# A helical minibinder against a four-helix bundle protein

The starting design was a 67-residue minibinder that laid two helices against its target, a four-helix bundle protein from Gammaproteobacteria.

Target sequence: MDLVMEVYRATTGFPDTEKFGLTSQMRRAAVSVPANIAEGAGRGTDREFARFLQIARGSLFELETQNLIAKKLGLLPVSHATQDYINEVFALLSNLLKRMKLANP

Starting binder sequence: SEALKARLFELLKMIVHTFKQLREAIAAGGPNTPRAKALKRRIDSLEDELLEVVRQMQQAEREEMAQ

Here is the predicted structure of the unmutated complex.
Amino acid sequence: MDLVMEVYRATTGFPDTEKFGLTSQMRRAAVSVPANIAEGAGRGTDREFARFLQIARGSLFELETQNLIAKKLGLLPVSHATQDYINEVFALLSNLLKRMKLANP
Amino acid sequence: SEALKARLFELLKMIVHTFKQLREAIAAGGPNTPRAKALKRRIDSLEDELLEVVRQMQQAEREEMAQ
Repeated sequence: MDLVMEVYRATTGFPDTEKFGLTSQMRRAAVSVPANIAEGAGRGTDREFARFLQIARGSLFELETQNLIAKKLGLLPVSHATQDYINEVFALLSNLLKRMKLANP
Repeated sequence: SEALKARLFELLKMIVHTFKQLREAIAAGGPNTPRAKALKRRIDSLEDELLEVVRQMQQAEREEMAQ
């Protein structure tokens, strides 16, 4: 949730020429992370939870690439706030996936 | 349920914040200080609570499908 709010805040200042391109893509990728975690939690097994955690991780990687592109285009400040959130969510997803493998002998 | 989903997101938020604190503690004093160890224990505890909420959501989904 904090990641989603940060991405919306960071992209609010994007030029109108990007409103339907990079802005939309970044916001979609950011929303997909918690959406896939919740979807996986609503499935009936830990195996399905792990599958959706992997999907969420893929969306987070996509967001990381888009964040880098936005920085290279000068659309984001040099601040590390969004990348810090991305790194911490990667750590969370990695820990949860490890726990699912250990709990699933 | 909306209450379980809200709890899930709150726990996710708390875990991310605790990872940030752990990263800062490791940078300041390394991974083996009492603070870093306490933060690792907090992360483990929060992840246990998260997985319990996930189990409750899994059970609720099965009940809805069973109708």

The binder's first helix rested against target Ile37, Ala38 and Leu92 and formed a salt bridge with target Glu88. Its second ran from target Asn95 and Arg99, across Ala41 and Phe49, to the target's loop at Gly44 and Thr45.

None of these binders was made or assayed, so all structures and outcomes are predictions. Each step made replacements in the template, the best binder up to that point.

## The second helix and its neighbours

Step 1 was E47L+M57V+E61S. Binder Glu47 had hydrogen-bonded to target Asn95 and paired with Arg99, Met57 had covered target Ala41, and Glu61 had grazed target Gly42. Predicted affinity decreased sharply. The variant could not be placed reliably; losing the polar bonds at position 47 was one possible cause.

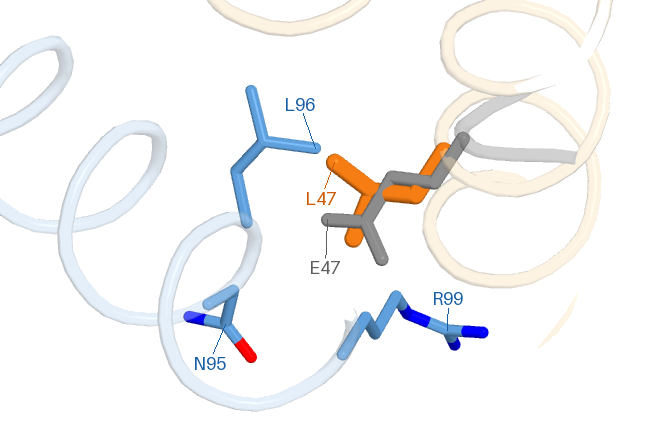
Binder E47L, with the old side chain gray, the new one orange, and target Asn95, Leu96 and Arg99 blue. Throughout, dashed lines are the polar contacts of just the one model drawn; the text counts only contacts that most of the models share.

In step 2, H17N+V54W replaced a histidine hydrogen-bonded to target Asp2 and a valine seated against target Ala41 and Phe49. The variant was far less likely to bind, by the model. No dependable arrangement emerged, perhaps because tryptophan was too large for the valine's space.

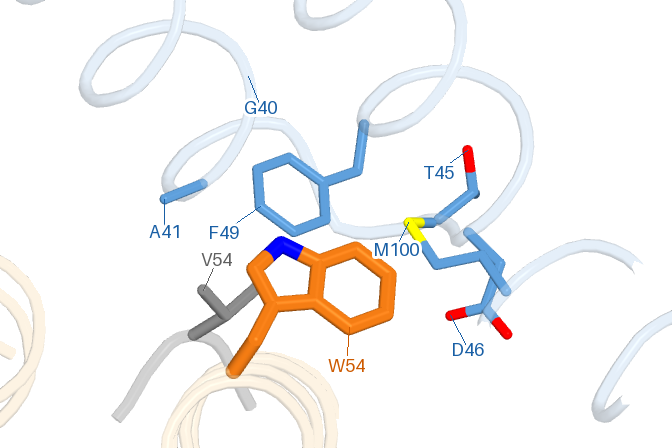
Binder V54W among target Ala41, Thr45, Asp46, Phe49 and Met100.

Step 3, V16I+V54A+E61D, changed that same valine, along with Val16, lightly touching target Tyr85, Glu88, Val89 and Leu92, and Glu61, near target Gly42. It underperformed badly in silico. Its placement was uncertain, so contacts could not explain the cost of such modest changes.

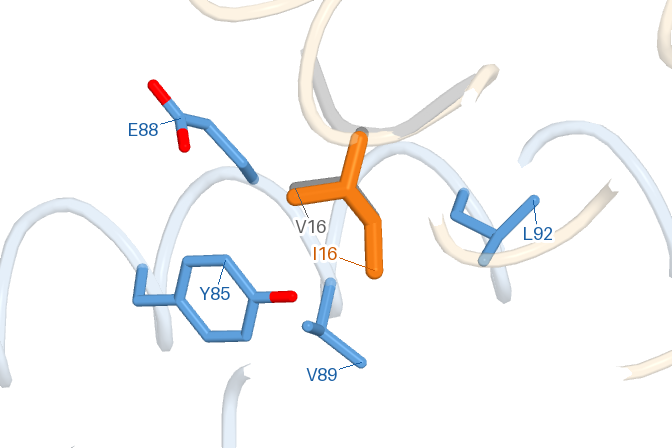
Binder V16I beside target Tyr85, Glu88, Val89 and Leu92.

## Around target Glu88, Arg99 and the surface between

Step 4 was K20R+E47T. Binder Lys20 had leaned on target Glu88, while Glu47 had engaged target Asn95 and Arg99. Predicted affinity increased, and both replacements entered the template. Arg20 added a salt bridge to target Glu88, and Thr47 kept the hydrogen bond to target Asn95 while giving up the charge pair with Arg99. Binder Val16 settled onto target Leu92, and Phe19 left target Glu88. The new bridge may have helped, but neither replacement was tried alone.

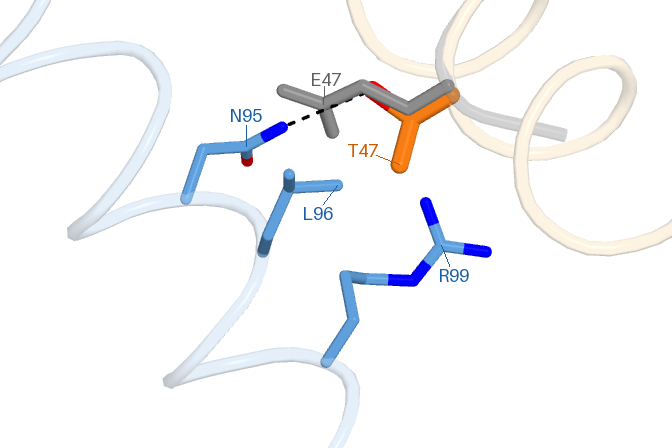
Binder E47T beside target Asn95, Leu96 and Arg99.

Step 5, K13R, exchanged a lysine that only brushed target Asp2. The predicted effect was neutral, and the template kept lysine. Arginine lay more fully against target Asp2, while binder Leu51 lost target Met100, possibly an even trade.

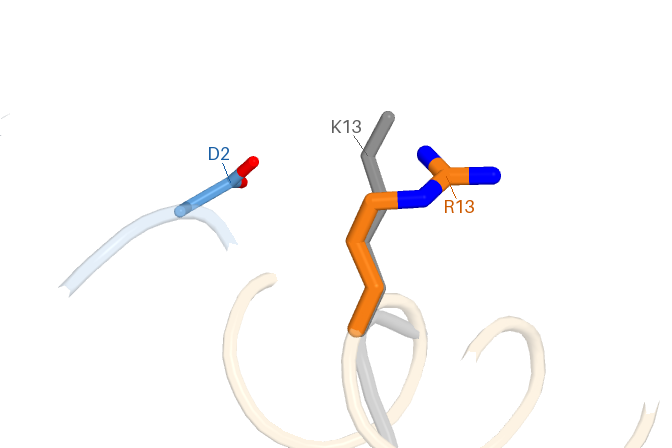
Binder K13R next to target Asp2.

In step 6, L50M+M57Q altered the side chains covering target Leu96 and Ala41, respectively. The result was expected to be a much weaker binder. It had no convincing bound position; polar glutamine may have suited the nonpolar alanine poorly.

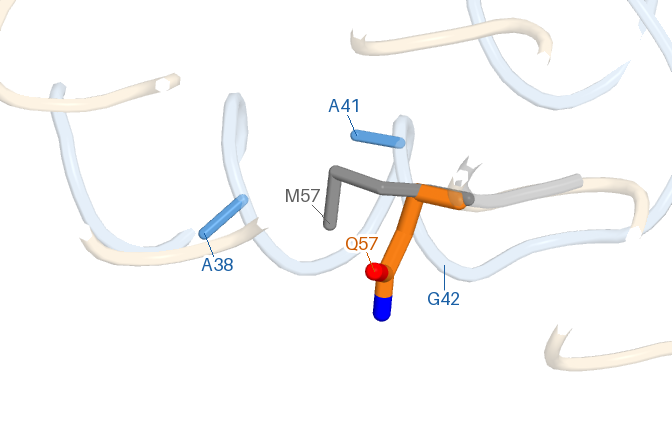
Binder M57Q near target Ala38, Ala41 and Gly42.

Step 7 combined R20L+T47H+R62Y. Binder Arg20 had bridged to target Glu88, Thr47 had bonded to target Asn95, and Arg62 to the backbone of target Gly44. The predicted effect was strongly negative. The complex was left unresolved, plausibly because polar anchors on both helices changed at once.

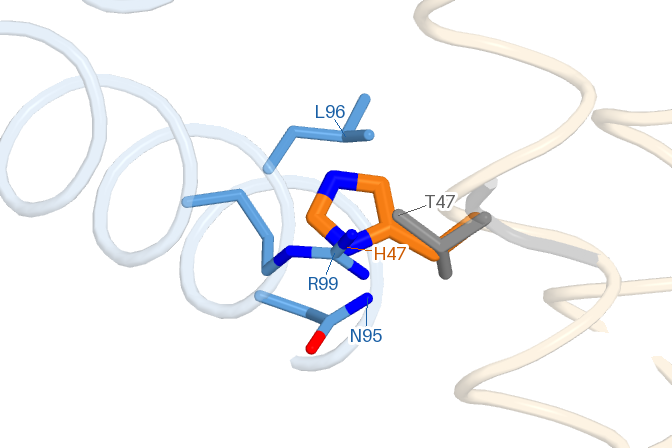
Binder T47H, overlaid on the template's pose, with target Asn95, Leu96 and Arg99.

Step 8, V16L+R20L+R23E, replaced the valine on target Leu92 and both arginines paired with target Glu88. It underperformed the template in silico. Leu16 met target Tyr85, Glu88 and Val89, Leu20 met target Asp84, Tyr85 and Glu88, and binder Phe19 regained target Glu88. Glu23, however, put a negative charge beside that same acid. Added packing apparently could not repay lost salt bridges and repulsion.

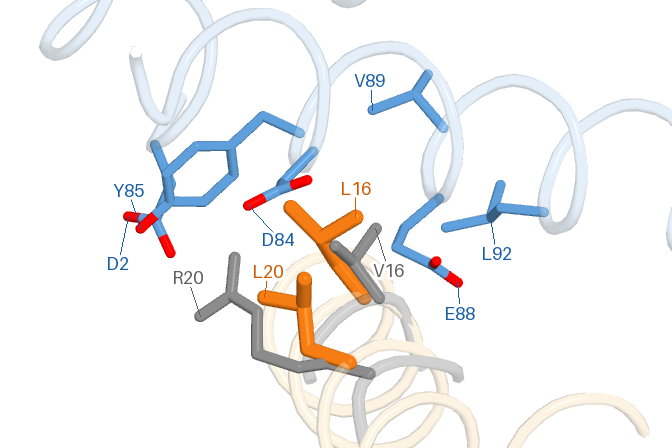
Binder V16L+R20L facing target Asp84, Tyr85, Glu88, Val89 and Leu92.

In step 9, D48W exchanged an aspartate salt-bridged to target Arg99. Predicted affinity decreased. Tryptophan hardly reached the arginine, and binder Leu51 lost target Met100, suggesting that a polar partner served this spot better than bulk.

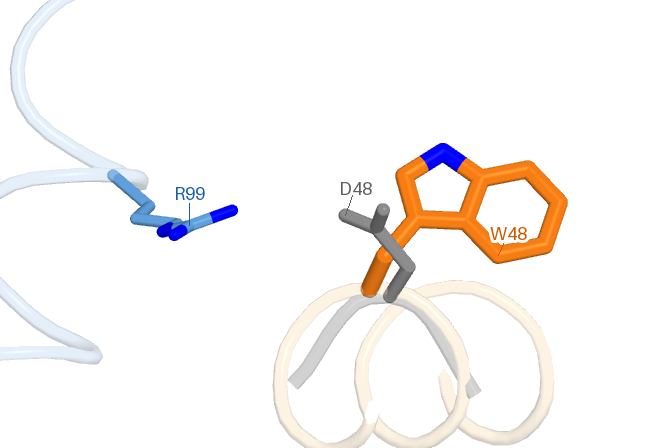
Binder D48W beside target Arg99.

Step 10 was V16K+V54I+R62V. Binder Val16 had contacted target Leu92, Val54 target Ala41 and Phe49, and Arg62 the backbone of target Gly44. By the model, binding became far less likely. No trustworthy complex formed; pressing a charged lysine against a hydrophobic patch was one of several possible costs.

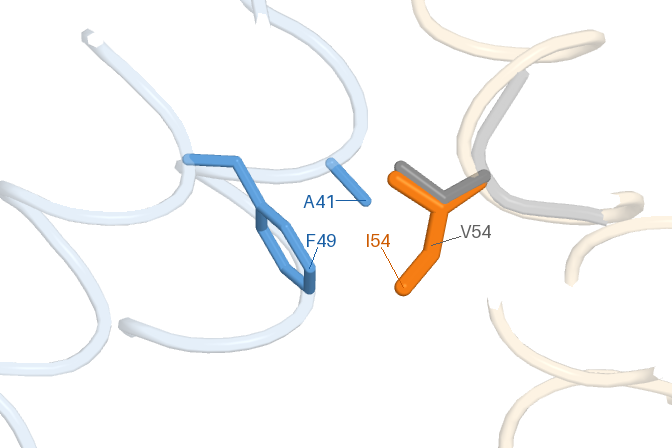
Binder V54I, overlaid on the template's pose, with target Ala41 and Phe49.

Step 11, R20K+R23K+E61D, preserved each charge while replacing the arginines bridged to target Glu88 and the glutamate near target Gly42. The variant was expected to be a weaker binder. Lys20 still touched target Glu88, Lys23 only skimmed target Asp84 and Glu88, and neither made a salt bridge. Asp61 remained marginal. Arginine's reach and broad hydrogen-bonding tip probably mattered beyond its charge.

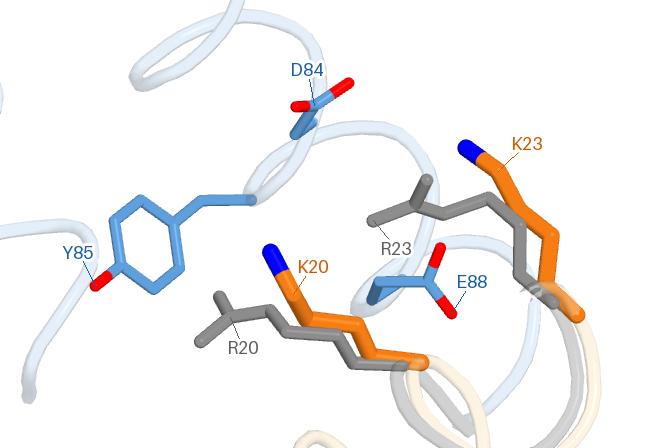
Binder R20K+R23K opposite target Asp84, Tyr85 and Glu88.

## The binder's rim and the face over target Leu92

Step 12, K40N, changed a second-helix lysine with no lasting target partner. Predicted affinity was essentially unchanged, and the template stayed as it was. Asparagine found no partner either, which likely explained the indifference.

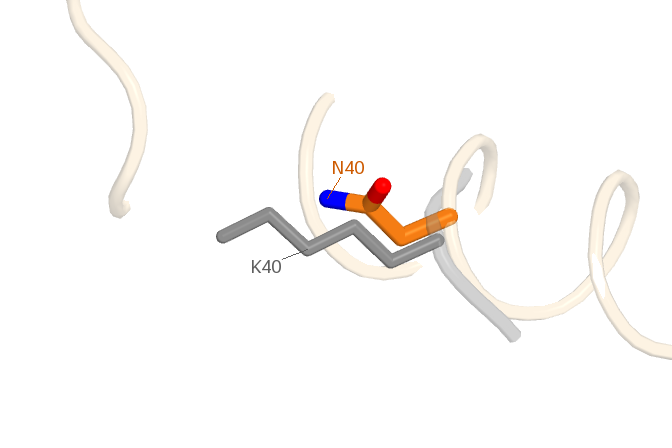
Binder K40N, with no target residue near enough to draw.

Step 13 was L12Q+F19Y+D48S. Binder Leu12 had rested on target Ile37 and Leu92, Phe19 on target Ala91, Leu92 and Asn95, and Asp48 had paired with target Arg99. Predicted affinity increased greatly, and this became the template. Gln12 retained leucine's partners, Tyr19 lay against target Glu88, Ala91 and Leu92, and Ser48 hydrogen-bonded to target Arg99. Elsewhere, binder Val16 gained target Val89, and Arg23 added a salt bridge to target Asp84. The first helix may have seated better, although no single replacement could be credited.

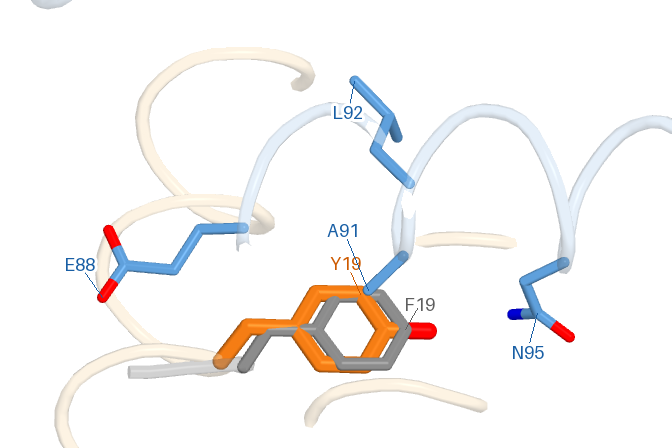
Binder F19Y with target Glu88, Ala91, Leu92 and Asn95.

In step 14, F9L replaced a ring lying against target Pro34. The variant outperformed the template in silico and succeeded it. Leucine scarcely touched the proline, so its contacts did not explain the gain.

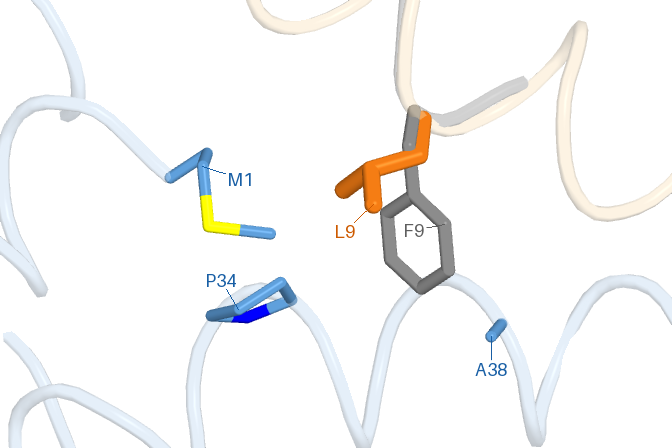
Binder F9L near target Met1, Pro34 and Ala38.

Step 15 was V16M+Y19L. Binder Val16 had sat on target Val89 and Leu92, while Tyr19 had covered target Glu88, Ala91 and Leu92 and by now also hydrogen-bonded to that alanine's backbone. Predicted affinity fell steeply. The binding geometry was uncertain, but leucine's side chain could not have supplied that bond, and methionine may have crowded the site.

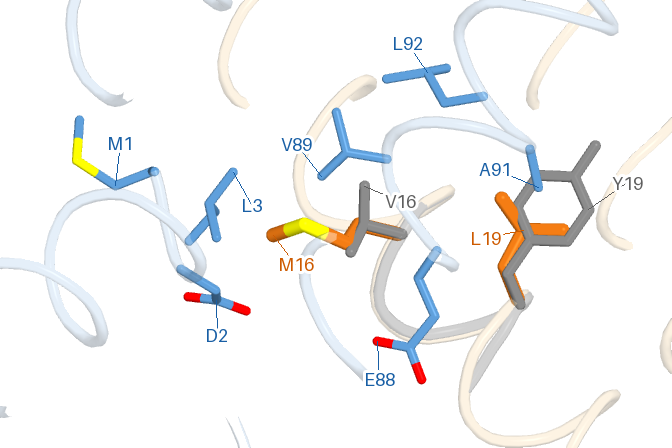
Binder V16M+Y19L, overlaid on the template's pose, with target Glu88, Val89, Ala91 and Leu92.

Step 16, Y19W+R20Y, changed the same tyrosine and the arginine that touched target Tyr85 and bridged to Glu88. This was expected to be a far weaker binder. It took up no clear position, possibly because the new rings fitted poorly and a charge pair was gone.

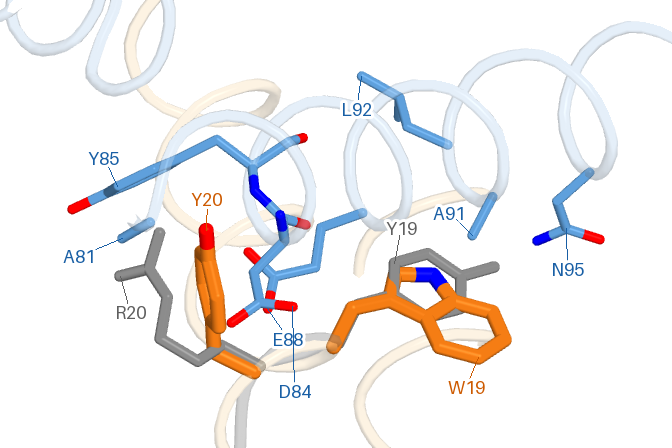
Binder Y19W+R20Y, overlaid on the template's pose, with target Tyr85, Glu88, Ala91 and Leu92.

In step 17, K13D+Y19I+T47E replaced a lysine then resting on target Met1, the tyrosine over target Ala91, and the threonine bonded to target Asn95. The predicted effect was large and negative. No reliable contacts could be read. Losing tyrosine's ring and hydroxyl was a plausible cause, shared with the previous two steps but never isolated.

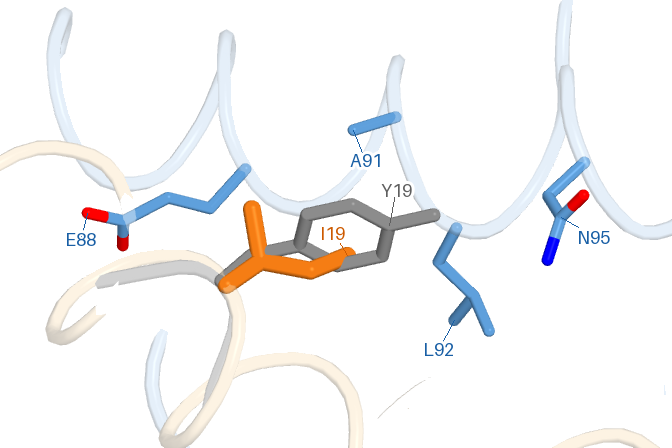
Binder Y19I, overlaid on the template's pose, with target Glu88, Ala91, Leu92 and Asn95.

## Target Ala38 and the nearby loop

Step 18 was L8F+D44Y+R62K. Binder Leu8 had touched target Ala38, Asp44 had held target Arg99 through a salt bridge and a backbone hydrogen bond, and Arg62 had bonded to target Gly44. The variant greatly underperformed in silico. Its docking was ambiguous, perhaps reflecting added bulk and the missing acid.

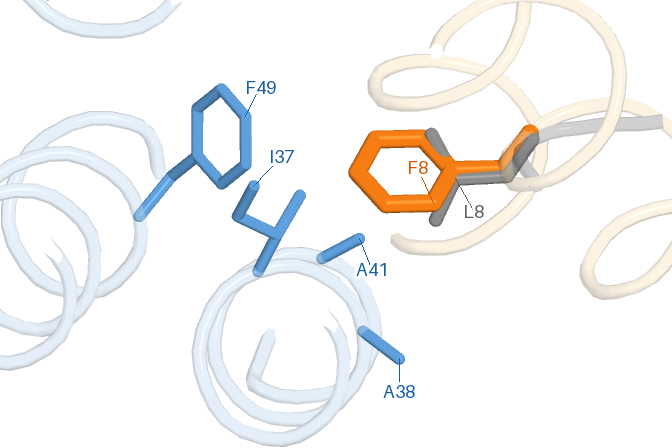
Binder L8F, overlaid on the template's pose, with target Ile37, Ala38, Ala41 and Phe49.

Step 19, E61A, shortened a glutamate that by then lay against target Gly44. The variant was less likely to bind, by the model. Alanine only grazed target Gly42 and Gly44, and binder Tyr19 lost its hydrogen bond to target Ala91. Reaching the loop may have required glutamate's length, consistent with the earlier serine and aspartate variants.

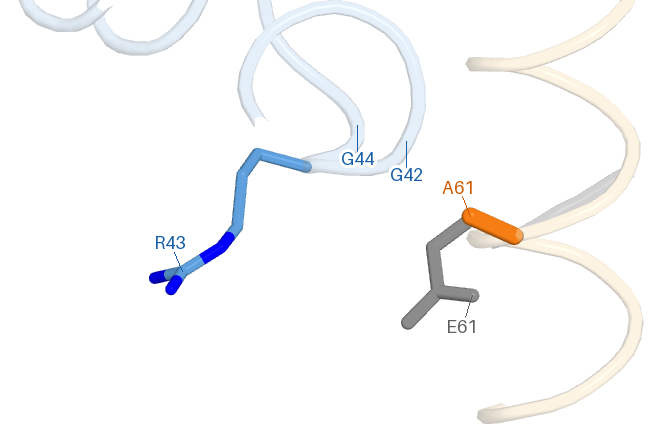
Binder E61A beside target Gly42, Arg43 and Gly44.

## The whole interface

The best design came from step 14 and carried F9L+L12Q+F19Y+K20R+E47T+D48S. It was expected to be a much stronger binder than the start, and its interface was modelled with confidence.

Final binder sequence: SEALKARLLELQKMIVHTYRQLREAIAAGGPNTPRAKALKRRIDSLTSELLEVVRQMQQAEREEMAQ

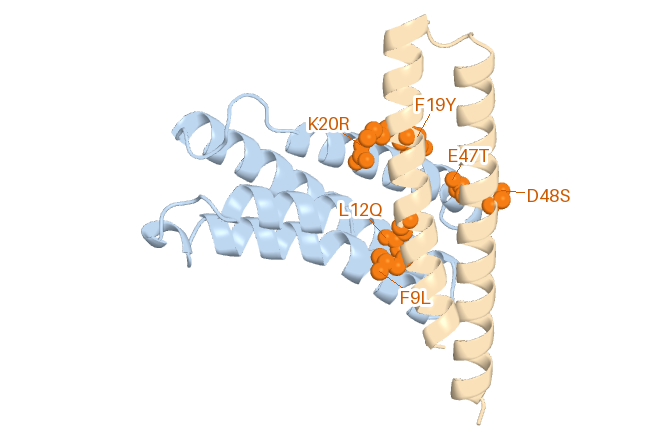
The final complex, with the target pale blue, the binder pale orange, and side chains differing from the start as orange spheres.

On the binder's first helix, the predictions favored arginines at 20 and 23 facing the target's acidic Asp84 and Glu88 patch. Target Leu92 was best surrounded by binder Gln12, Ile15, a compact Val16 and Tyr19, which offered both a ring and a hydrogen bond. Leucine was preferred to phenylalanine at binder position 9.

On the second helix, they favored small polar residues, Asp44, Thr47 and Ser48, around target Asn95 and Arg99. Nonpolar binder Leu50, Leu51, Val54 and Met57 covered target Leu96, Met100, Phe49 and Ala41, while long polar binder Gln58, Glu61 and Arg62 reached the target's loop.

The predictions argued directly against tryptophan at binder position 48 and alanine at 61. With less certainty, because these replacements came in groups, they also argued against resizing binder Val16 or Val54, giving up Tyr19, or facing target Glu88 with lysines or an acid in place of the arginines.